# Side-chain recognition between a minibinder and CdiI

The target was CdiI from Pseudomonas: MYERFCEEIDNLLSGEAADTNAYDYSCEDFEVTSSSYDETKGLLVLEVSFTYSGEQDQDRPYAGCEFYLDVEVTLVRRPGEWLFEEGWVAVTKIETDQDRDREAELADMYADYLKDKKRTDGM

The starting design was a 74-residue minibinder: EWMRITFEHNGYVYSLTWYDDDPPILVVEVYPVGEDEPVYEEVKENVTTEEFLDIIAAESERRKILDKVEKALN

The site on CdiI comprised an exposed strand edge around F30 and V32, an N-terminal patch formed by M1, Y2 and F5, and a sheet surface bearing Y37, L44, L75, R77 and W82. The binder's first strand paired with the exposed edge through backbone hydrogen bonds, while its first helix lay across target W82.

All structures and effects on binding were computed, and none was tested by experiment. Each variant was compared with the parent, the best design up to that point.

## 1. T49F

The edit T49F was predicted to improve binding greatly. Threonine at this position in the binder's first helix had only grazed target M1 and Y2, whereas phenylalanine rested against both. Binder M3 also gained contact with target F5, and binder E50 a hydrogen bond to the backbone of target M1, although binder E1 and L53 lost contacts with this patch. The larger, nonpolar ring probably covered surface that threonine had left exposed. This variant became the parent.

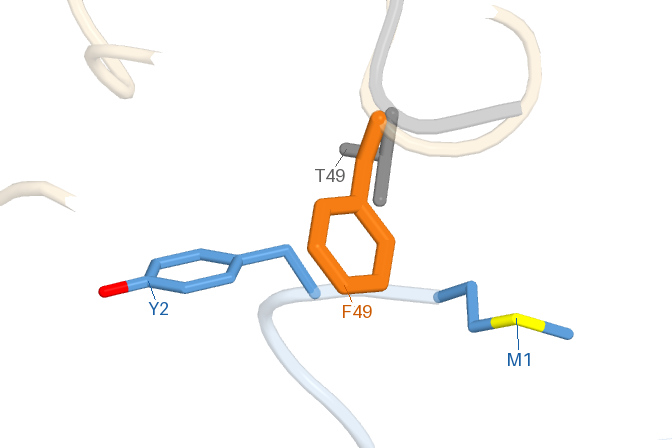
T49F beside target M1 and Y2, with the old side chain in gray, the new one in orange and target residues in blue. Dashes in these pictures mark polar contacts in a single prediction; a bond that most other predictions lack is treated as absent in the text.

## 2. E61R

In the binder's second helix, E61R was predicted to be neutral. Glutamate had placed a negative charge near target E39, and arginine turned that pairing into a salt bridge, while binder E50 lost its hydrogen bond to target M1. Surface ion pairs compete with water, which may explain the lack of gain. The parent was kept.

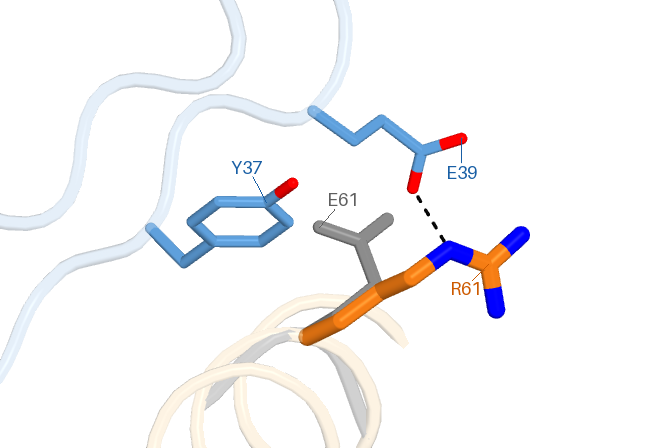
E61R with target Y37 and E39.

## 3. A57Y

The A57Y variant came out level with the parent in the prediction. Alanine in the first helix touched target Y37 and W82, and tyrosine additionally reached target E39, G42, L44 and R77. Binder R62 gained a hydrogen bond to the target, but binder S60 and K64 lost theirs, so the wider footprint may have traded some interactions for others. Alanine stayed.

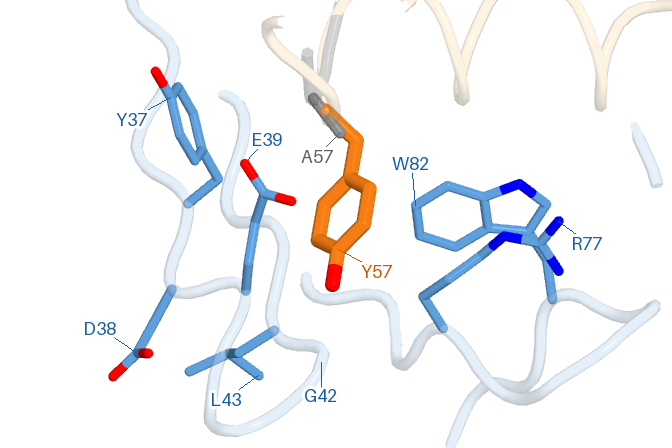
A57Y among target residues including Y37, E39, R77 and W82.

## 4. E1G

The calculation favored E1G, at the binder's N-terminus. Glutamate had only brushed target Y2 and C27, and glycine was similarly loose against target Y2 and E28, so direct contacts did not explain the gain. Removing a negative charge near the acidic target residues E28 and D29 may have helped. The edit was carried forward.

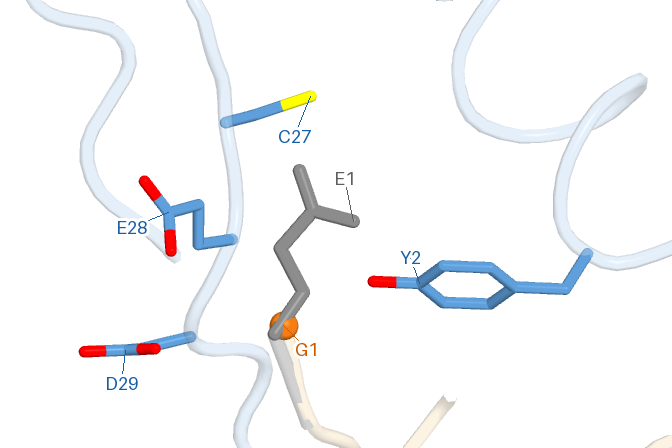
E1G near target Y2, C27, E28 and D29.

## 5. I5V and D54P

Together, I5V and D54P were predicted to impair binding. Valine in the first strand preserved isoleucine's contact with target V32. Proline in the first helix touched target W82 but gave up aspartate's hydrogen bond to it and the salt bridge with target R77. The backbone hydrogen bond between binder E50 and target W82 also disappeared. Because proline lacks an amide hydrogen and tends to distort helices, it was the likelier cause, though neither edit was tried alone. Both were dropped.

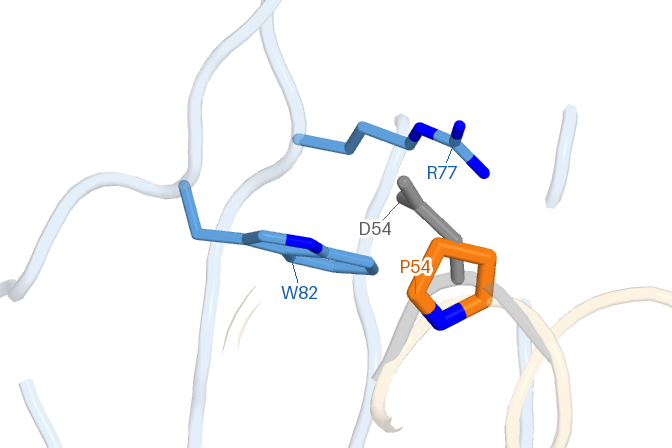
D54P facing target R77 and W82.

## 6. D54Q

The single edit D54Q was predicted to be tolerated. Glutamine lay against target R77 and W82 without aspartate's salt bridge or hydrogen bond. Those polar interactions therefore seemed dispensable, which suggested that their loss alone had not caused the preceding setback. The parent retained aspartate.

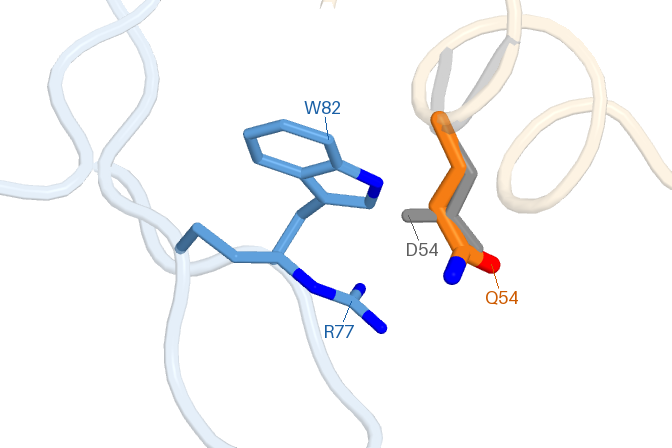
D54Q with target R77 and W82.

## 7. G1Y and S60Q

The variant carrying G1Y and S60Q came out behind in the prediction. Unlike glycine, the terminal tyrosine settled against target Y2 and C6. In the second helix, glutamine kept serine's hydrogen bond to target S35 and added a bond to that residue's backbone, along with contact with target S36. Binder K64 gained a salt bridge to target E39, but binder W2 lost its hydrogen bond to target D29. These mostly added contacts gave no clear reason for the decline, and neither edit was kept.

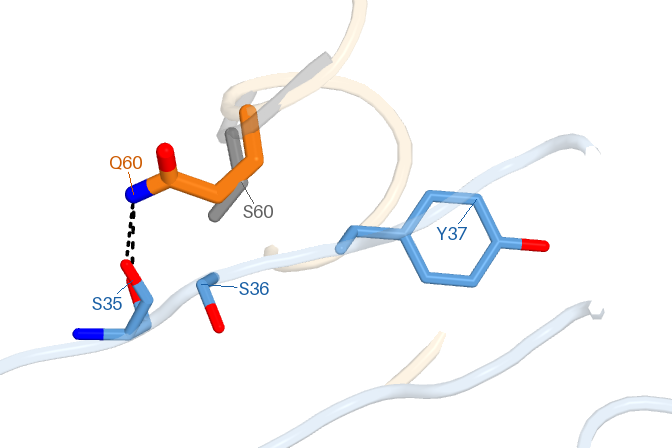
S60Q alongside target S35, S36 and Y37.

## 8. L16I and E51D

Combining L16I and E51D left predicted binding essentially unchanged. Neither position, in the second strand and first helix respectively, engaged the target steadily before or after. Elsewhere, binder L53 lost contact with target L44 and L75, and hydrogen bonds to the target backbone were lost at binder E50 and gained at binder S60. The pair was not adopted.

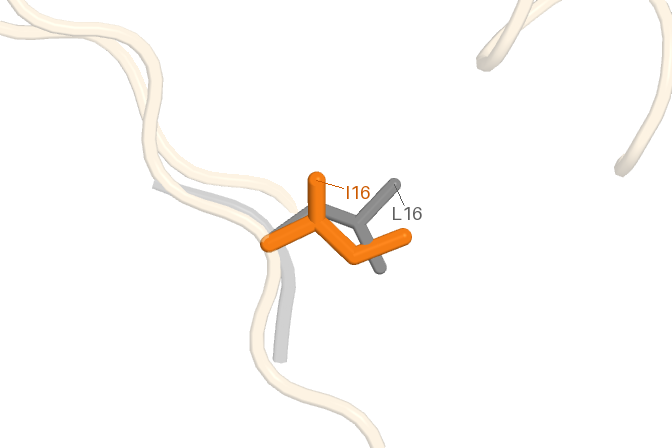
L16I, with no target residue near enough to be drawn.

## 9. W2S and A58F

The pair W2S and A58F was predicted to be beneficial. In the first strand, serine gave up tryptophan's packing against target D29 and F30 but kept the backbone hydrogen bonds with target E28 and F30 and a hydrogen bond to target D29. In the loop after the first helix, where alanine had made no lasting contact, phenylalanine met target Y37, R77 and W82. Contact with target L44 passed from binder L53 to binder A57.

Either less bulk at the strand edge or added aromatic contact could have been responsible, and this variant did not separate them. Both edits entered the parent.

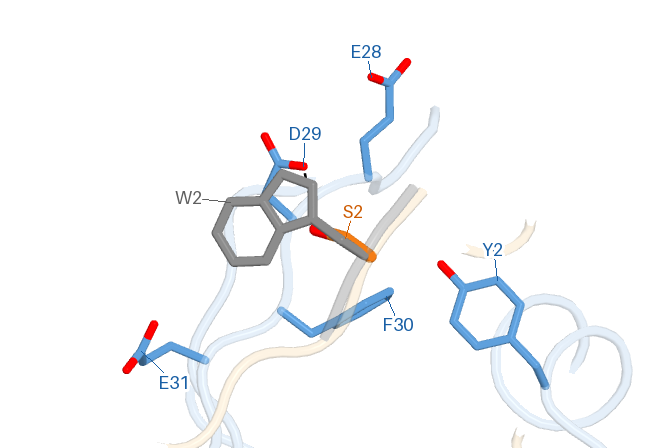
W2S beside target Y2 and the segment from E28 to E31.

## 10. V43I

V43I made no appreciable difference in the calculation. Neither valine nor isoleucine at this position in the fourth strand had a stable contact with CdiI, so the extra carbon presumably had no target surface to bury. Valine remained.

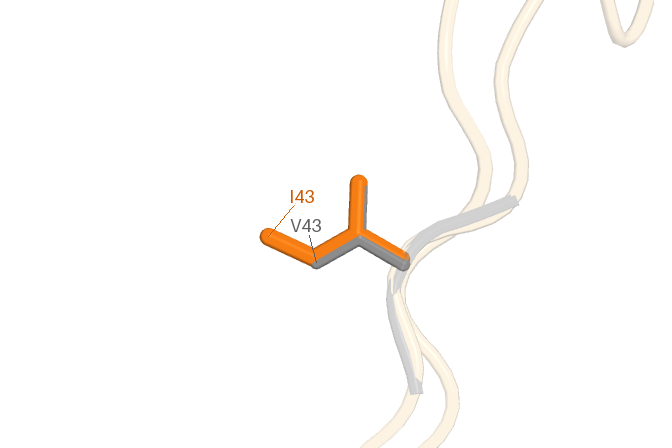
V43I, with no target residue within drawing distance.

## 11. E50D and F58I

The calculation disfavored the combination of E50D and F58I. In the first helix, aspartate reproduced glutamate's packing and backbone hydrogen bond with target W82. Isoleucine in the loop lost the ring's contacts with target Y37, R77 and W82. Binder A57 also left target L44, and binder E61 again approached the like charge of target E39. The changes pointed toward position 58 without isolating it, and the parent stood.

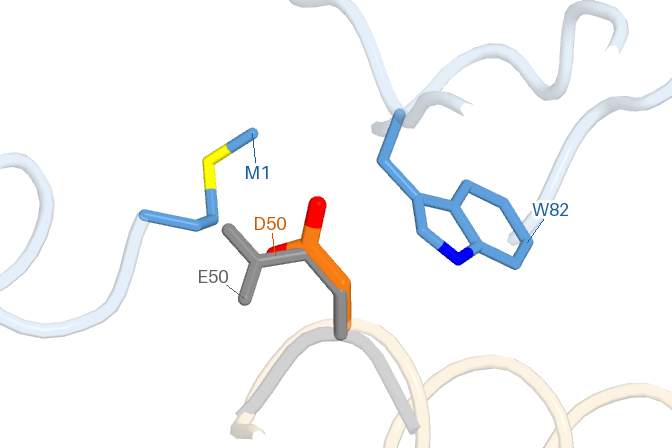
E50D near target M1 and W82.

## 12. F58N

F58N was predicted to be neutral. Like isoleucine, asparagine kept none of phenylalanine's contacts with target Y37, R77 and W82, so losing the ring seemed insufficient to explain the previous result. This also cast doubt on the ring as the source of the gain in variant 9, leaving W2S a plausible contributor. Phenylalanine stayed in the parent.

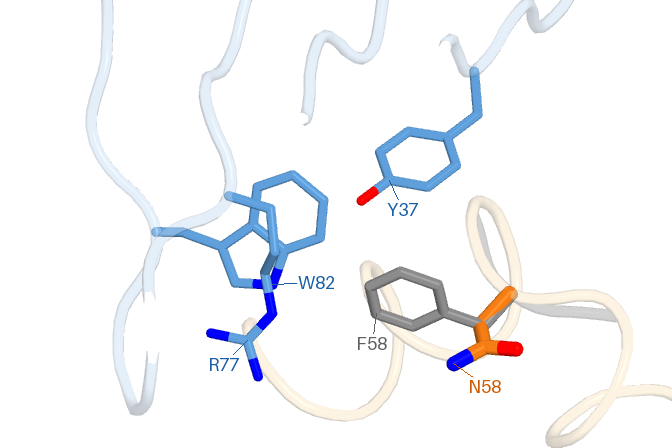
F58N with target Y37, R77 and W82.

## 13. I5N and F58L

With I5N and F58L, the design came out about even in the prediction. Asparagine in the first strand still touched target V32 despite its polarity, while leucine in the loop reached target Y37 but no longer target R77 or W82. Neither position appeared to demand its particular hydrophobic side chain. The edits were not carried forward.

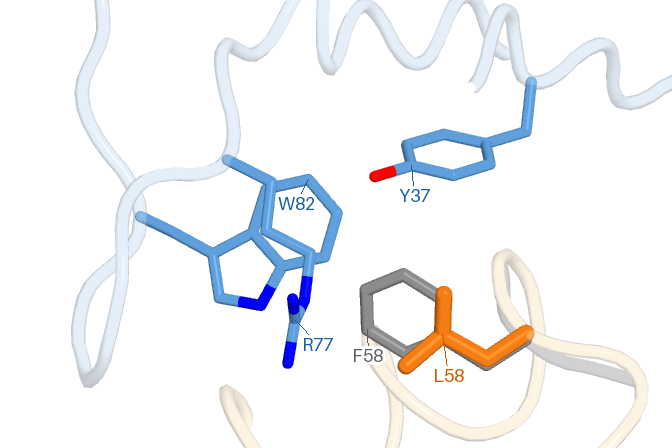
F58L opposite target Y37, R77 and W82.

## 14. D20M

The loop edit D20M was predicted neither to improve nor to impair binding. Aspartate already leaned against target Y2, and methionine extended that contact to target E3. A flexible chain at the rim of the site may have buried too little surface to matter. The parent was unchanged.

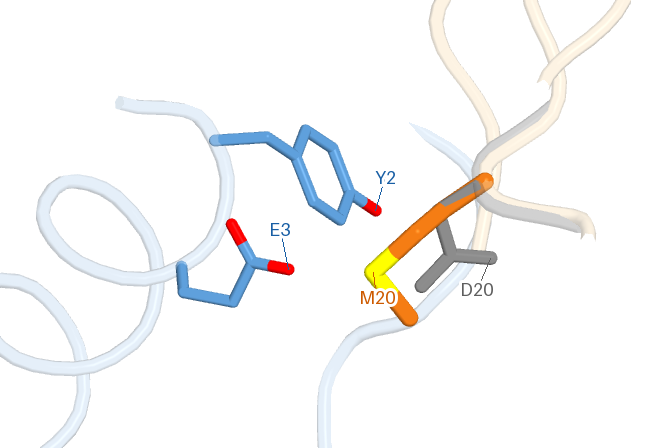
D20M next to target Y2 and E3.

## 15. R4I

In the first strand, R4I was predicted to be tolerated. Isoleucine lost arginine's salt bridge with target E31 but still touched that residue and held the backbone hydrogen bonds to target F30 and V32. The strand pairing apparently did not need the charge. Arginine was retained.

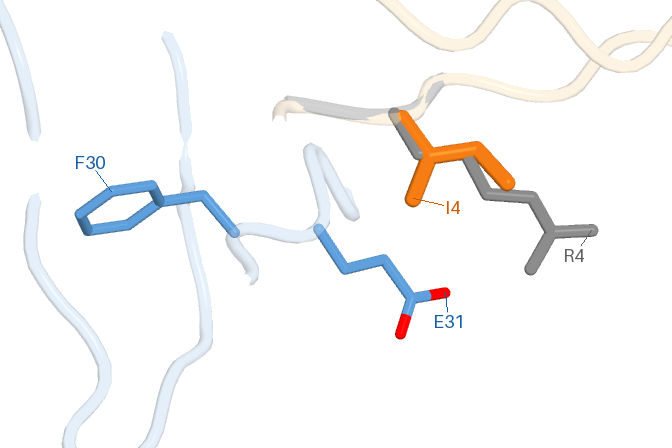
R4I across from target F30 and E31.

## 16. S2Q and D54E

The calculation showed no clear preference between the parent and the variant with S2Q and D54E. Glutamine kept the backbone pairing with target F30 but lost serine's hydrogen bonds to target E28 and D29, suggesting that this end of the strand could loosen at little cost. Glutamate preserved the salt bridge with target R77 and rested on target W82 without aspartate's hydrogen bond. Neither edit was adopted.

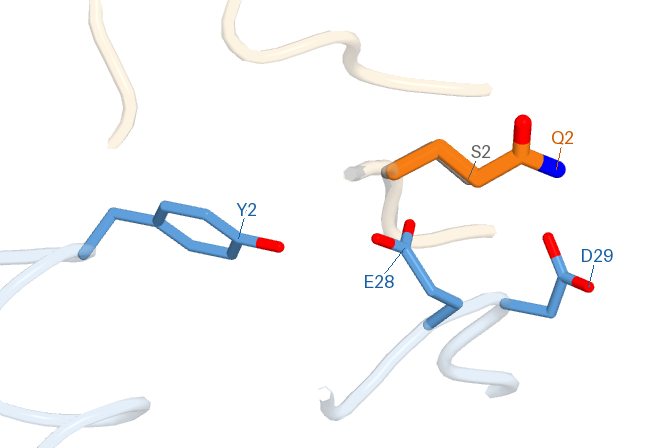
S2Q near target Y2, E28 and D29.

## 17. R4N

Predicted binding stayed about the same with R4N. Asparagine lost both the salt bridge and the packing with target E31, leaving the backbone hydrogen bonds to target F30 and V32. Together with R4I, this implied that the position contributed chiefly through its main chain. The parent was kept.

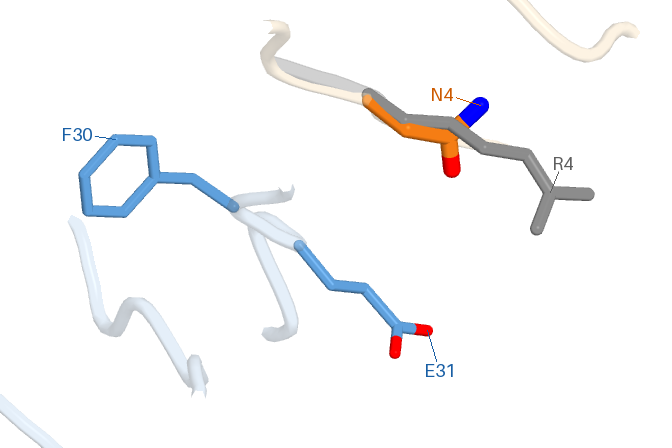
R4N with target F30 and E31.

## 18. E50D

On its own, E50D was predicted to be neutral. The shorter acid maintained the packing and backbone hydrogen bond with target W82. The decline in variant 11 thus probably arose from F58I, alone or in combination with E50D. Since asparagine and leucine were tolerated at position 58, isoleucine's branching next to the backbone may have suited that loop poorly. Glutamate stayed at position 50.

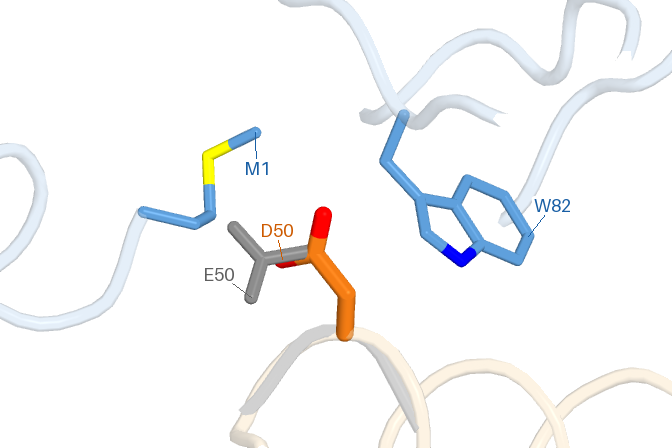
E50D beside target M1 and W82.

## 19. D54N

The D54N variant came out on a par with the parent in the prediction. Asparagine formed hydrogen bonds to target R77 and W82, forgoing aspartate's salt bridge, and binder E50 lost its backbone hydrogen bond to target W82. Both losses had also accompanied D54P, so distortion of the helix remained the more plausible reading of variant 5. The edit was not kept.

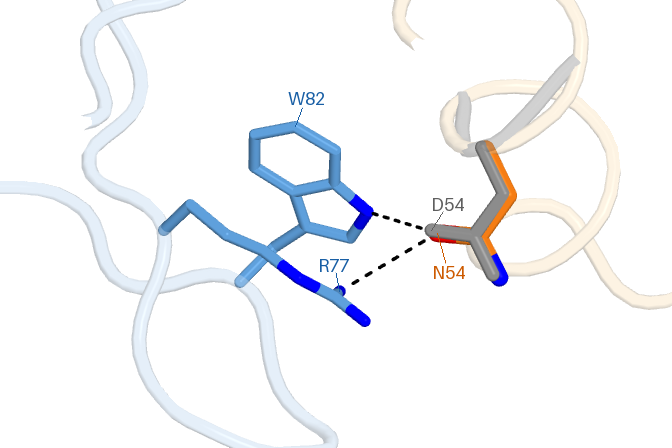
D54N facing target R77 and W82.

## The final design

The best design was variant 9, which carried E1G, W2S, T49F and A58F. It came out far ahead of the starting design in the prediction, and its interface was modeled with confidence.

Its sequence was: GSMRITFEHNGYVYSLTWYDDDPPILVVEVYPVGEDEPVYEEVKENVTFEEFLDIIAFESERRKILDKVEKALN

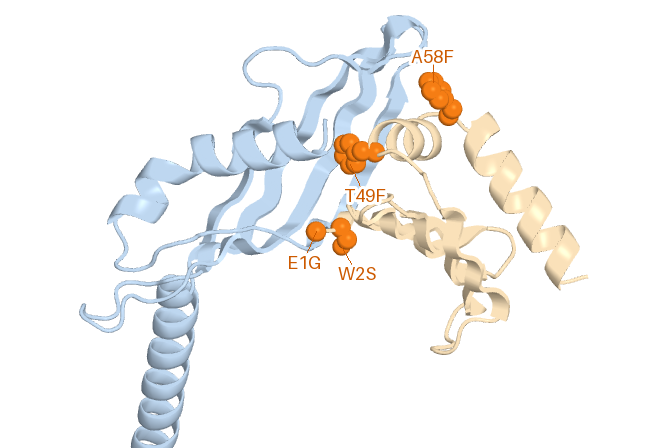
The final complex, with the target in pale blue, the binder in pale orange and side chains that differ from the start as orange spheres.

## What the predictions favored against CdiI

The clearest preference was for a large nonpolar side chain, here phenylalanine, at binder position 49 against target M1 and Y2. The rest of the interface had two main supports. Binder residues 2 and 4 paired through their backbones with target E28, F30 and V32, flanked by hydrophobic contacts from binder M3 and I5. Binder E50, L53, D54 and A57 surrounded target W82, with the leucine and alanine also reaching target L75, L44 and Y37.

The predictions favored glycine over glutamate at binder position 1, and serine at position 2 when paired with phenylalanine at 58, although that ring was replaceable. Position 4 accepted charged, polar and nonpolar side chains, and position 54 accepted acids and their amides. Making or removing an individual salt bridge changed little, and a wider contact area did not ensure a predicted gain.

The choices to avoid, each inferred from a paired edit, were proline within the helix at binder position 54, isoleucine in the loop at 58, and the combination of tyrosine at 1 with glutamine at 60.